# Minibinder design against a putative citrate lyase acyl carrier protein

The target was a putative citrate lyase acyl carrier protein from Propionibacterium acidifaciens.

Target sequence: MSAVNAGSQLSGDVLVEIRSSSSVSVRVISPLGDQAERLIRELVNETLTQRGIDNVRIKILDNAASEWAVRARLATAFRRWREQRAPHD

Starting binder sequence: SEKKEFKTIKEAVEFLKEKIKEKEKEKGRKLSKEELAELIEEIVENFPKEQAPKLLEDLAKVLQ

Predicted complex (target, then binder):
Amino acid sequence: MSAVNAGSQLSGDVLVEIRSSSSVSVRVISPLGDQAERLIRELVNETLTQRGIDNVRIKILDNAASEWAVRARLATAFRRWREQRAPHD
Amino acid sequence: SEKKEFKTIKEAVEFLKEKIKEKEKEKGRKLSKEELAELIEEIVENFPKEQAPKLLEDLAKVLQ
């Protein structure tokens, strides 16, 4: 299965990439530095726990996105990832 | 399925406010962070990509 994406690297946005994996791996890059990267990683882990997902590799390229922008783009990326895995209506 | 189309960011912001009120009244509780994120993503998905960062910024202000 190929990766899915949501968002962009425009200022105030975030680009989220999700692909299937045998385990969980989360990689975050932000021009705002380690503190911003840690906060985004925490949001991702929270979302994975709430959705019960343990088989993805996630890469996030932040460009000063708000918390809610990160949450929204994650939601889109996870929906696209699930749709790719479950084609039945 | 029906999708709401917005002509302006202001329209989208007002839609989010109304939708939150409607859903919270129906459920008898505040929406969770995940429920709010899902509402935002539906709105943003129906908007031009170039406007999405400003839209996300304005929608986030509604939730503060």

All structures and binding effects were predicted from computer-generated interfaces, not measured.

## Round 1: K33D

The K33D mutation made the binder a poorer predicted binder, and the starting design remained the current lead. K33, in the binder's second helix, had packed against target W68 and R71, despite sharing the arginine's positive charge. Aspartate touched both residues and formed a salt bridge with R71. The apparent improvement in charge pairing did not pay off, perhaps because lysine's long side chain covered this surface better.

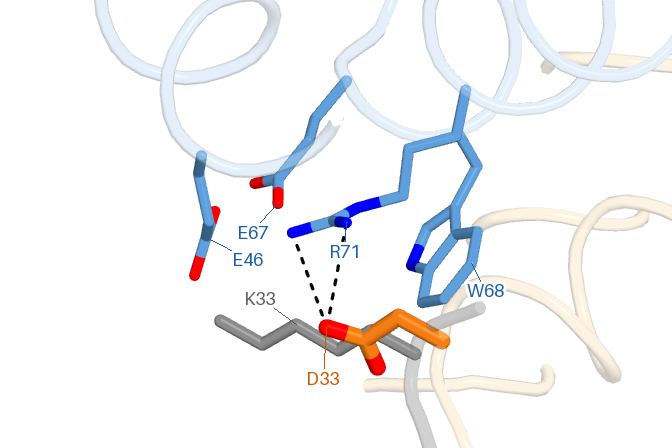
K33D near target E67, W68 and R71, with the old side chain in gray, the new one in orange and target residues in blue. Each close-up shows one of several predicted models, with close polar atoms joined by dashes; a bond that most other predictions lack is treated as absent in the text.

## Round 2: K33G and L56Q

Combining K33G with L56Q gave a far poorer predicted binder, with no reliable bound structure. Glycine removed the side chain that had lain against target W68 and R71. Glutamine put a polar amide in the third helix, where leucine had packed against target A69. Either change could have been responsible, and neither was kept.

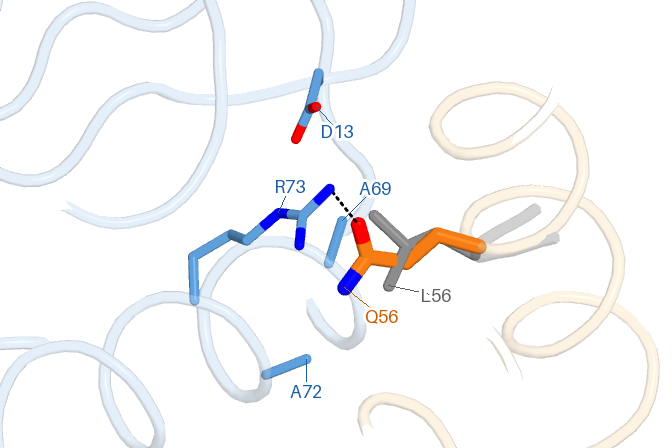
L56Q beside target D13, A69, A72 and R73.

## Round 3: E34W and E38D

With E34W and E38D, the design was a much poorer predicted binder and could not be placed confidently on the target. Both glutamates, in the second helix, had formed salt bridges with target R51, and E34 had also touched target Q50. Tryptophan exchanged charge for bulk, while aspartate kept the charge but shortened its reach. Their separate effects were unknown.

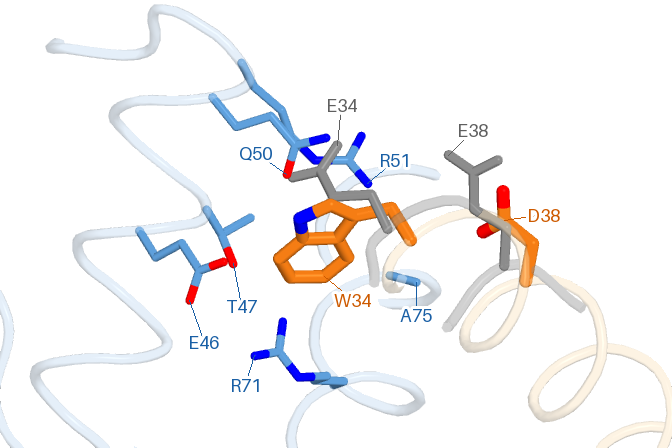
E34W and E38D near target Q50, R51 and R71.

## Round 4: A37K

A37K produced a far poorer predicted binder whose position on the target was uncertain. The small alanine in the second helix had rested against target R71. A long, positive lysine probably crowded that arginine, repelled it, or both. The starting design remained the current lead.

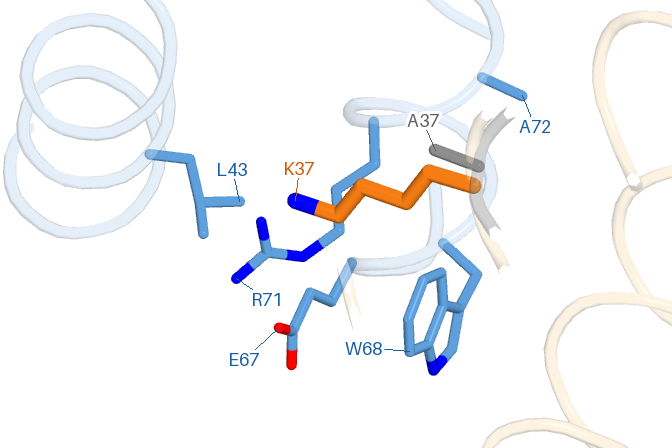
A37K, overlaid on the earlier design's pose, near target W68, R71 and A72.

## Round 5: A37T and L63M

The pair A37T and L63M yielded a better predicted binder, which became the current lead. Threonine retained the contact with target R71, and methionine, near the end of the third helix, packed against target W68 as leucine had. Elsewhere, binder E34 traded its salt bridge with target R51 for a hydrogen bond to target Q50, and binder I40 lost contact with target A72. A subtly better fit was plausible, but this round could not assign it to either mutation.

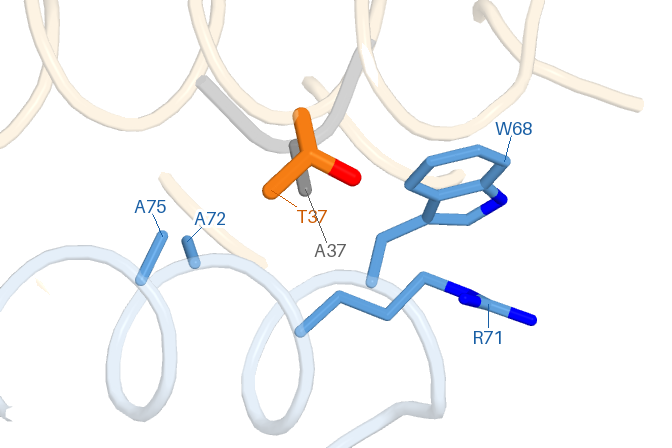
A37T beside target W68, R71, A72 and A75.

## Round 6: K33M

K33M turned the current lead into a much poorer predicted binder, lacking a dependable docked structure. Methionine resembles lysine in length and flexibility and might have maintained the packing against target W68 and R71. The result suggested that lysine's charged tip mattered as well as its hydrocarbon stem.

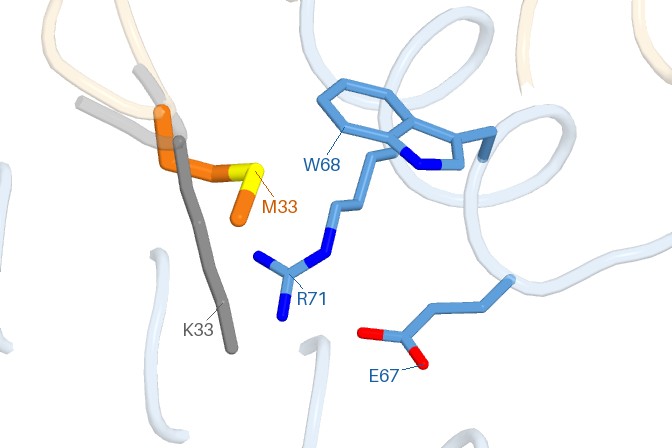
K33M near target E67, W68 and R71.

## Round 7: K33Y

The K33Y variant was also a far poorer predicted binder, and its binding arrangement was unresolved. An aromatic ring can stack against tryptophan or arginine, but target W68 and R71 apparently offered tyrosine no such advantage. It lacked both the charge and the flexibility of the lysine it replaced.

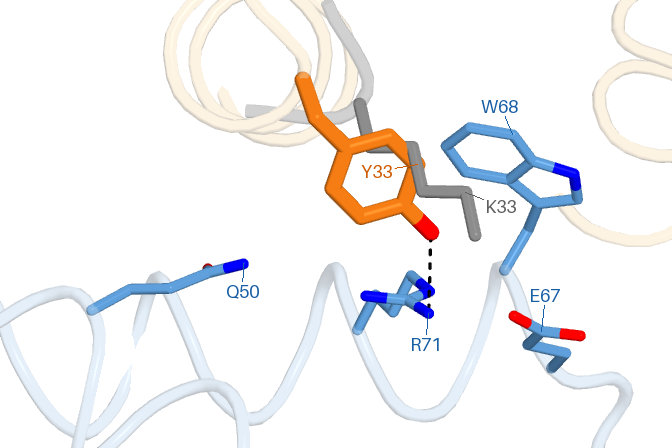
K33Y near target Q50, E67, W68 and R71.

## Round 8: K49E

Introducing K49E gave a better predicted binder, and the mutation joined A37T and L63M in the current lead. This third-helix position only grazed target L10, whether lysine or glutamate occupied it. Binder E34 lost its hydrogen bond to target Q50, and binder P53 lost contact with target G12. These contacts did not explain the gain, although a negative charge may have suited the arginine-rich target face at longer range.

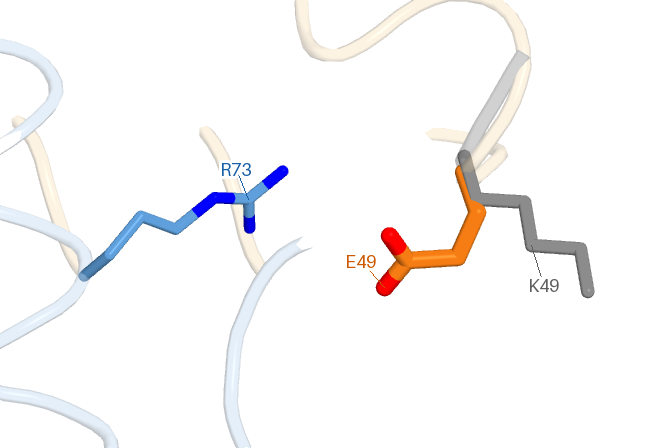
K49E with target R73.

## Round 9: K33E and A60S

Together, K33E and A60S made a far poorer predicted binder. In the current lead, K33 formed a salt bridge with target E67 besides packing against W68 and R71. Glutamate kept the W68 contact and paired with R71, but gave up E67 and lay near the negative charge of target E46.

In the third helix, serine at position 60 preserved alanine's contact with target W68 and added a hydrogen bond to target S66. Binder P53 also regained target G12. The new contacts evidently did not offset the costs, which could not be divided between the mutations.

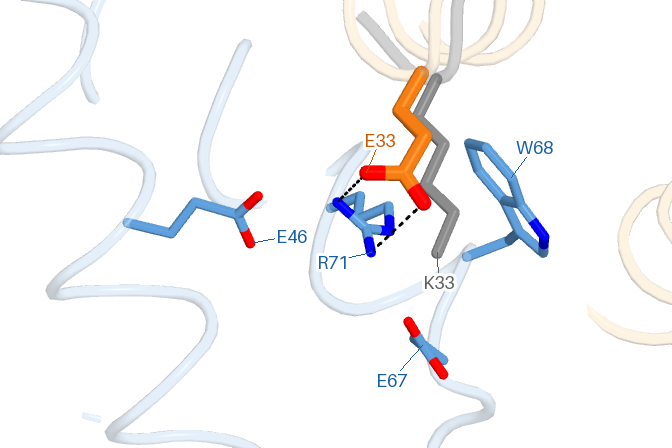
K33E among target E46, E67, W68 and R71.

## Round 10: I40F

The design carrying I40F was a much poorer predicted binder. Phenylalanine still packed against target W68 from the second helix, as isoleucine had, but binder K33 no longer packed against target R71. The larger, rigid ring may have disturbed the fit of its neighbors.

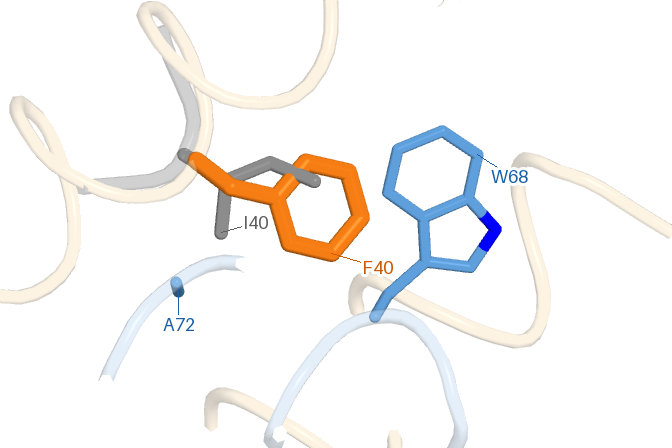
I40F beside target W68 and A72.

## Round 11: I40T

I40T likewise resulted in a far poorer predicted binder. The smaller, polar threonine lost isoleucine's packing against target W68 and only brushed target A72. Binder E41 lost a hydrogen bond to the backbone of target T76, although binder P53 regained target G12. Taken with I40F, this suggested that position 40 needed a nonpolar side chain of about isoleucine's size and shape.

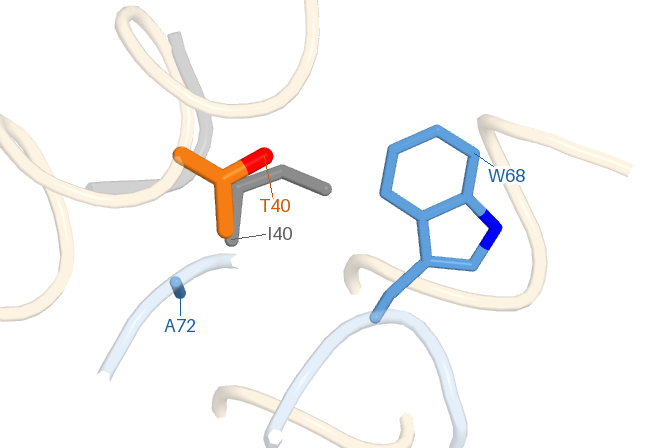
I40T beside target W68 and A72.

## Round 12: K33L and L56M

A much poorer predicted binder emerged from K33L and L56M, with no trustworthy model of the complex. Leucine could not reproduce lysine's salt bridge with target E67, while methionine changed the shape of the side chain facing target A69. Given the earlier results at position 33, K33L was a plausible cause, but L56M was never tested alone.

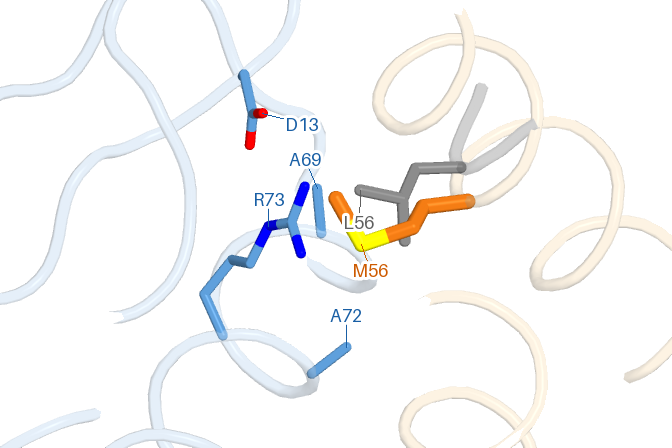
L56M near target D13, A69, A72 and R73.

## Round 13: T37Y and E45Y

T37Y with E45Y left the design a far poorer predicted binder that had no well-defined placement. One tyrosine replaced the compact threonine against target R71. The other, further along the second helix, replaced a glutamate that in the current lead formed a salt bridge with target R79. Crowding at position 37 would have been consistent with A37K, though E45Y could also have contributed.

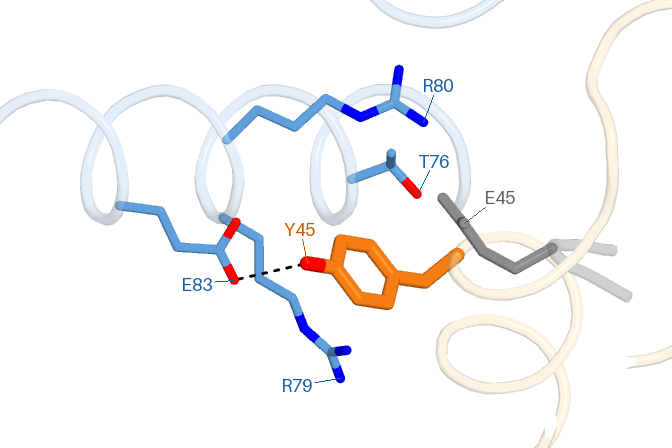
E45Y near target T76, R79, R80 and E83.

## Round 14: K33R and A60L

The K33R and A60L combination was a much poorer predicted binder, again without a credible bound structure. Arginine preserved the positive charge that had paired with target E67, but brought a broader head group near target R71. Leucine added bulk where alanine already touched target W68. Either might have been too large, so arginine could not be judged independently.

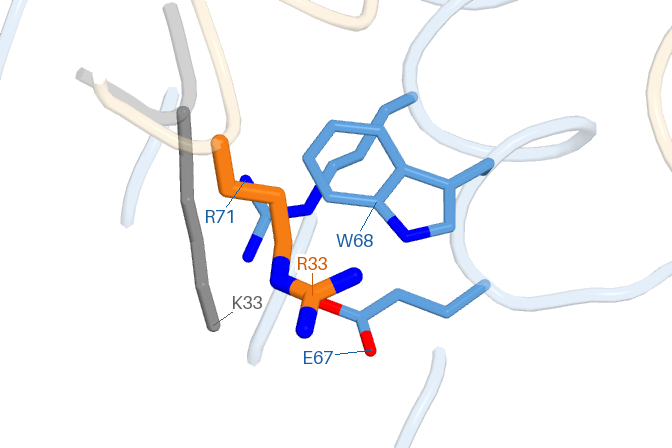
K33R, overlaid on the earlier design's pose, near target E67, W68 and R71.

## Round 15: M63L

Reverting position 63 with M63L gave an equally good predicted binder, or nearly so, and the current lead kept methionine. Both side chains packed against target W68. Their apparent interchangeability suggested that A37T had supplied the gain in round 5, although this comparison was made with K49E present.

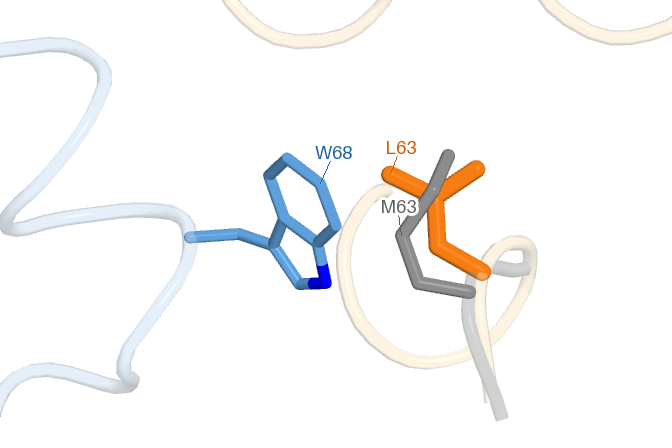
M63L against target W68.

## Round 16: E45L

E45L made the design a better predicted binder and was carried into the current lead. Leucine gave up glutamate's salt bridge with target R79 and only lightly touched target T76, R79 and R80. Binder P53 regained its contact with target G12. The contacts offered no clear explanation, but an exposed salt bridge may contribute little, and leucine's strong helical preference may have steadied the second helix.

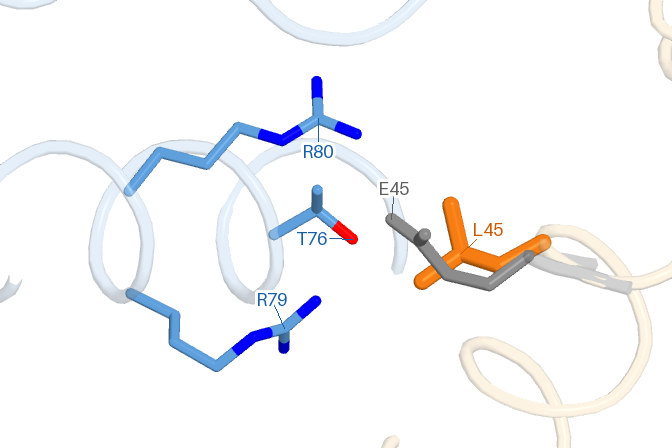
E45L near target T76, R79 and R80.

## Round 17: M63E

With M63E, the design became a far poorer predicted binder for which no convincing complex was found. A charged carboxylate replaced the methionine that had packed against target W68. Since leucine and methionine had performed similarly, the position probably depended more on nonpolar character than on exact shape.

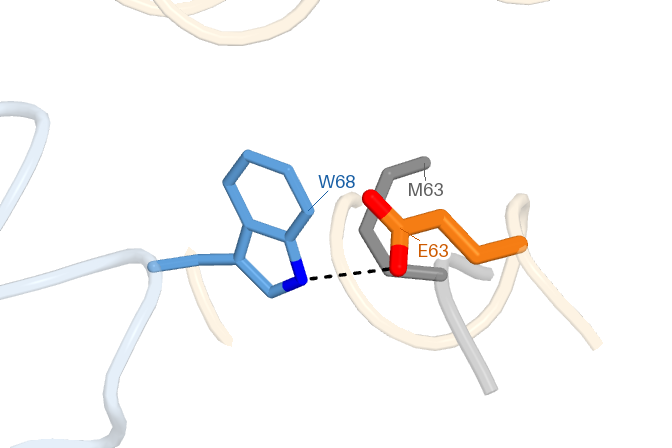
M63E beside target W68.

## Round 18: L56Q

On its own, L56Q produced a much poorer predicted binder with an uncertain docking position. Leucine had packed against the methyl group of target A69, which offered no hydrogen-bonding partner for glutamine's amide. Loss of this hydrophobic contact might therefore have been enough to explain round 2, even without K33G. The current lead was unchanged.

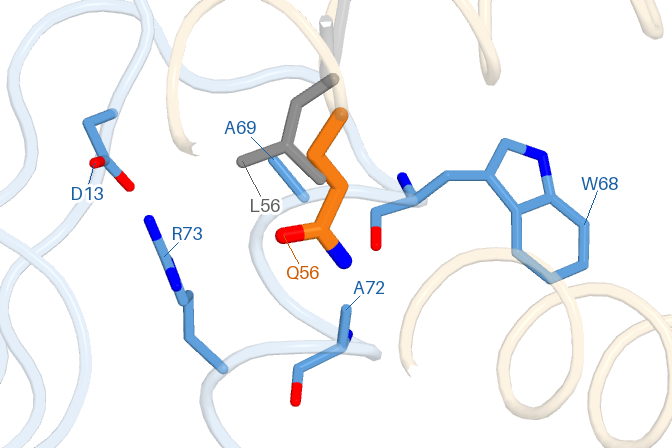
L56Q, overlaid on the earlier design's pose, near target D13, W68, A69, A72 and R73.

## The final design

The best design came from round 16 and carried A37T, E45L, K49E and L63M. It was a far better predicted binder than the starting design, and its interface was modelled with confidence.

Final binder sequence: SEKKEFKTIKEAVEFLKEKIKEKEKEKGRKLSKEELTELIEEIVLNFPEEQAPKLLEDLAKVMQ

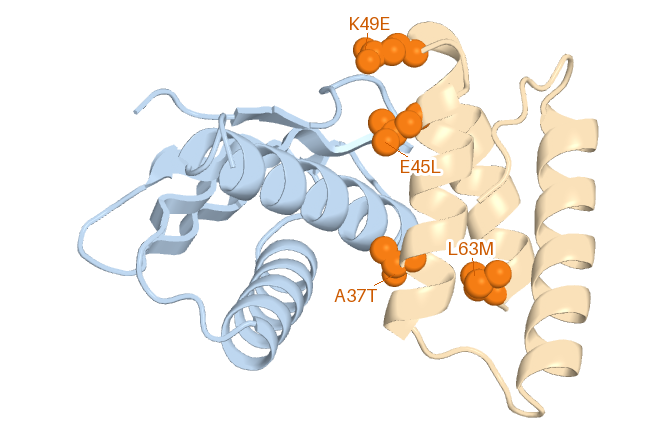
The final complex, with the target in pale blue, the binder in pale orange and side chains that differ from the start as orange spheres.

## What the predictions favored

The predictions favored close, mostly nonpolar packing around target W68, supplied by binder K33, L36, I40, A60 and M63, with binder L56 against neighboring A69. Isoleucine suited position 40, leucine suited 56, and either methionine or leucine suited 63. Alanine remained at 60, though alternatives were tried only alongside other mutations.

At binder position 33, lysine outperformed every replacement tested alone, probably because it combined packing with a salt bridge to target E67. Position 37 favored a compact residue such as threonine against target R71. Binder E41 hydrogen-bonded to target T76 and paired with R79, while binder P53 packed against target L10, G12 and D13. Like L36, these two were never mutated. At the margins, leucine was preferred at binder position 45 and glutamate at 49.

The changes to avoid were polar or charged substitutions at binder positions 40, 56 and 63, an aromatic ring at 40, a long positive side chain at 37, and loss of K33. Salt bridges alone were an unreliable guide: creating one with target R71 accompanied a poorer predicted binder, whereas removing one with target R79 accompanied a better one.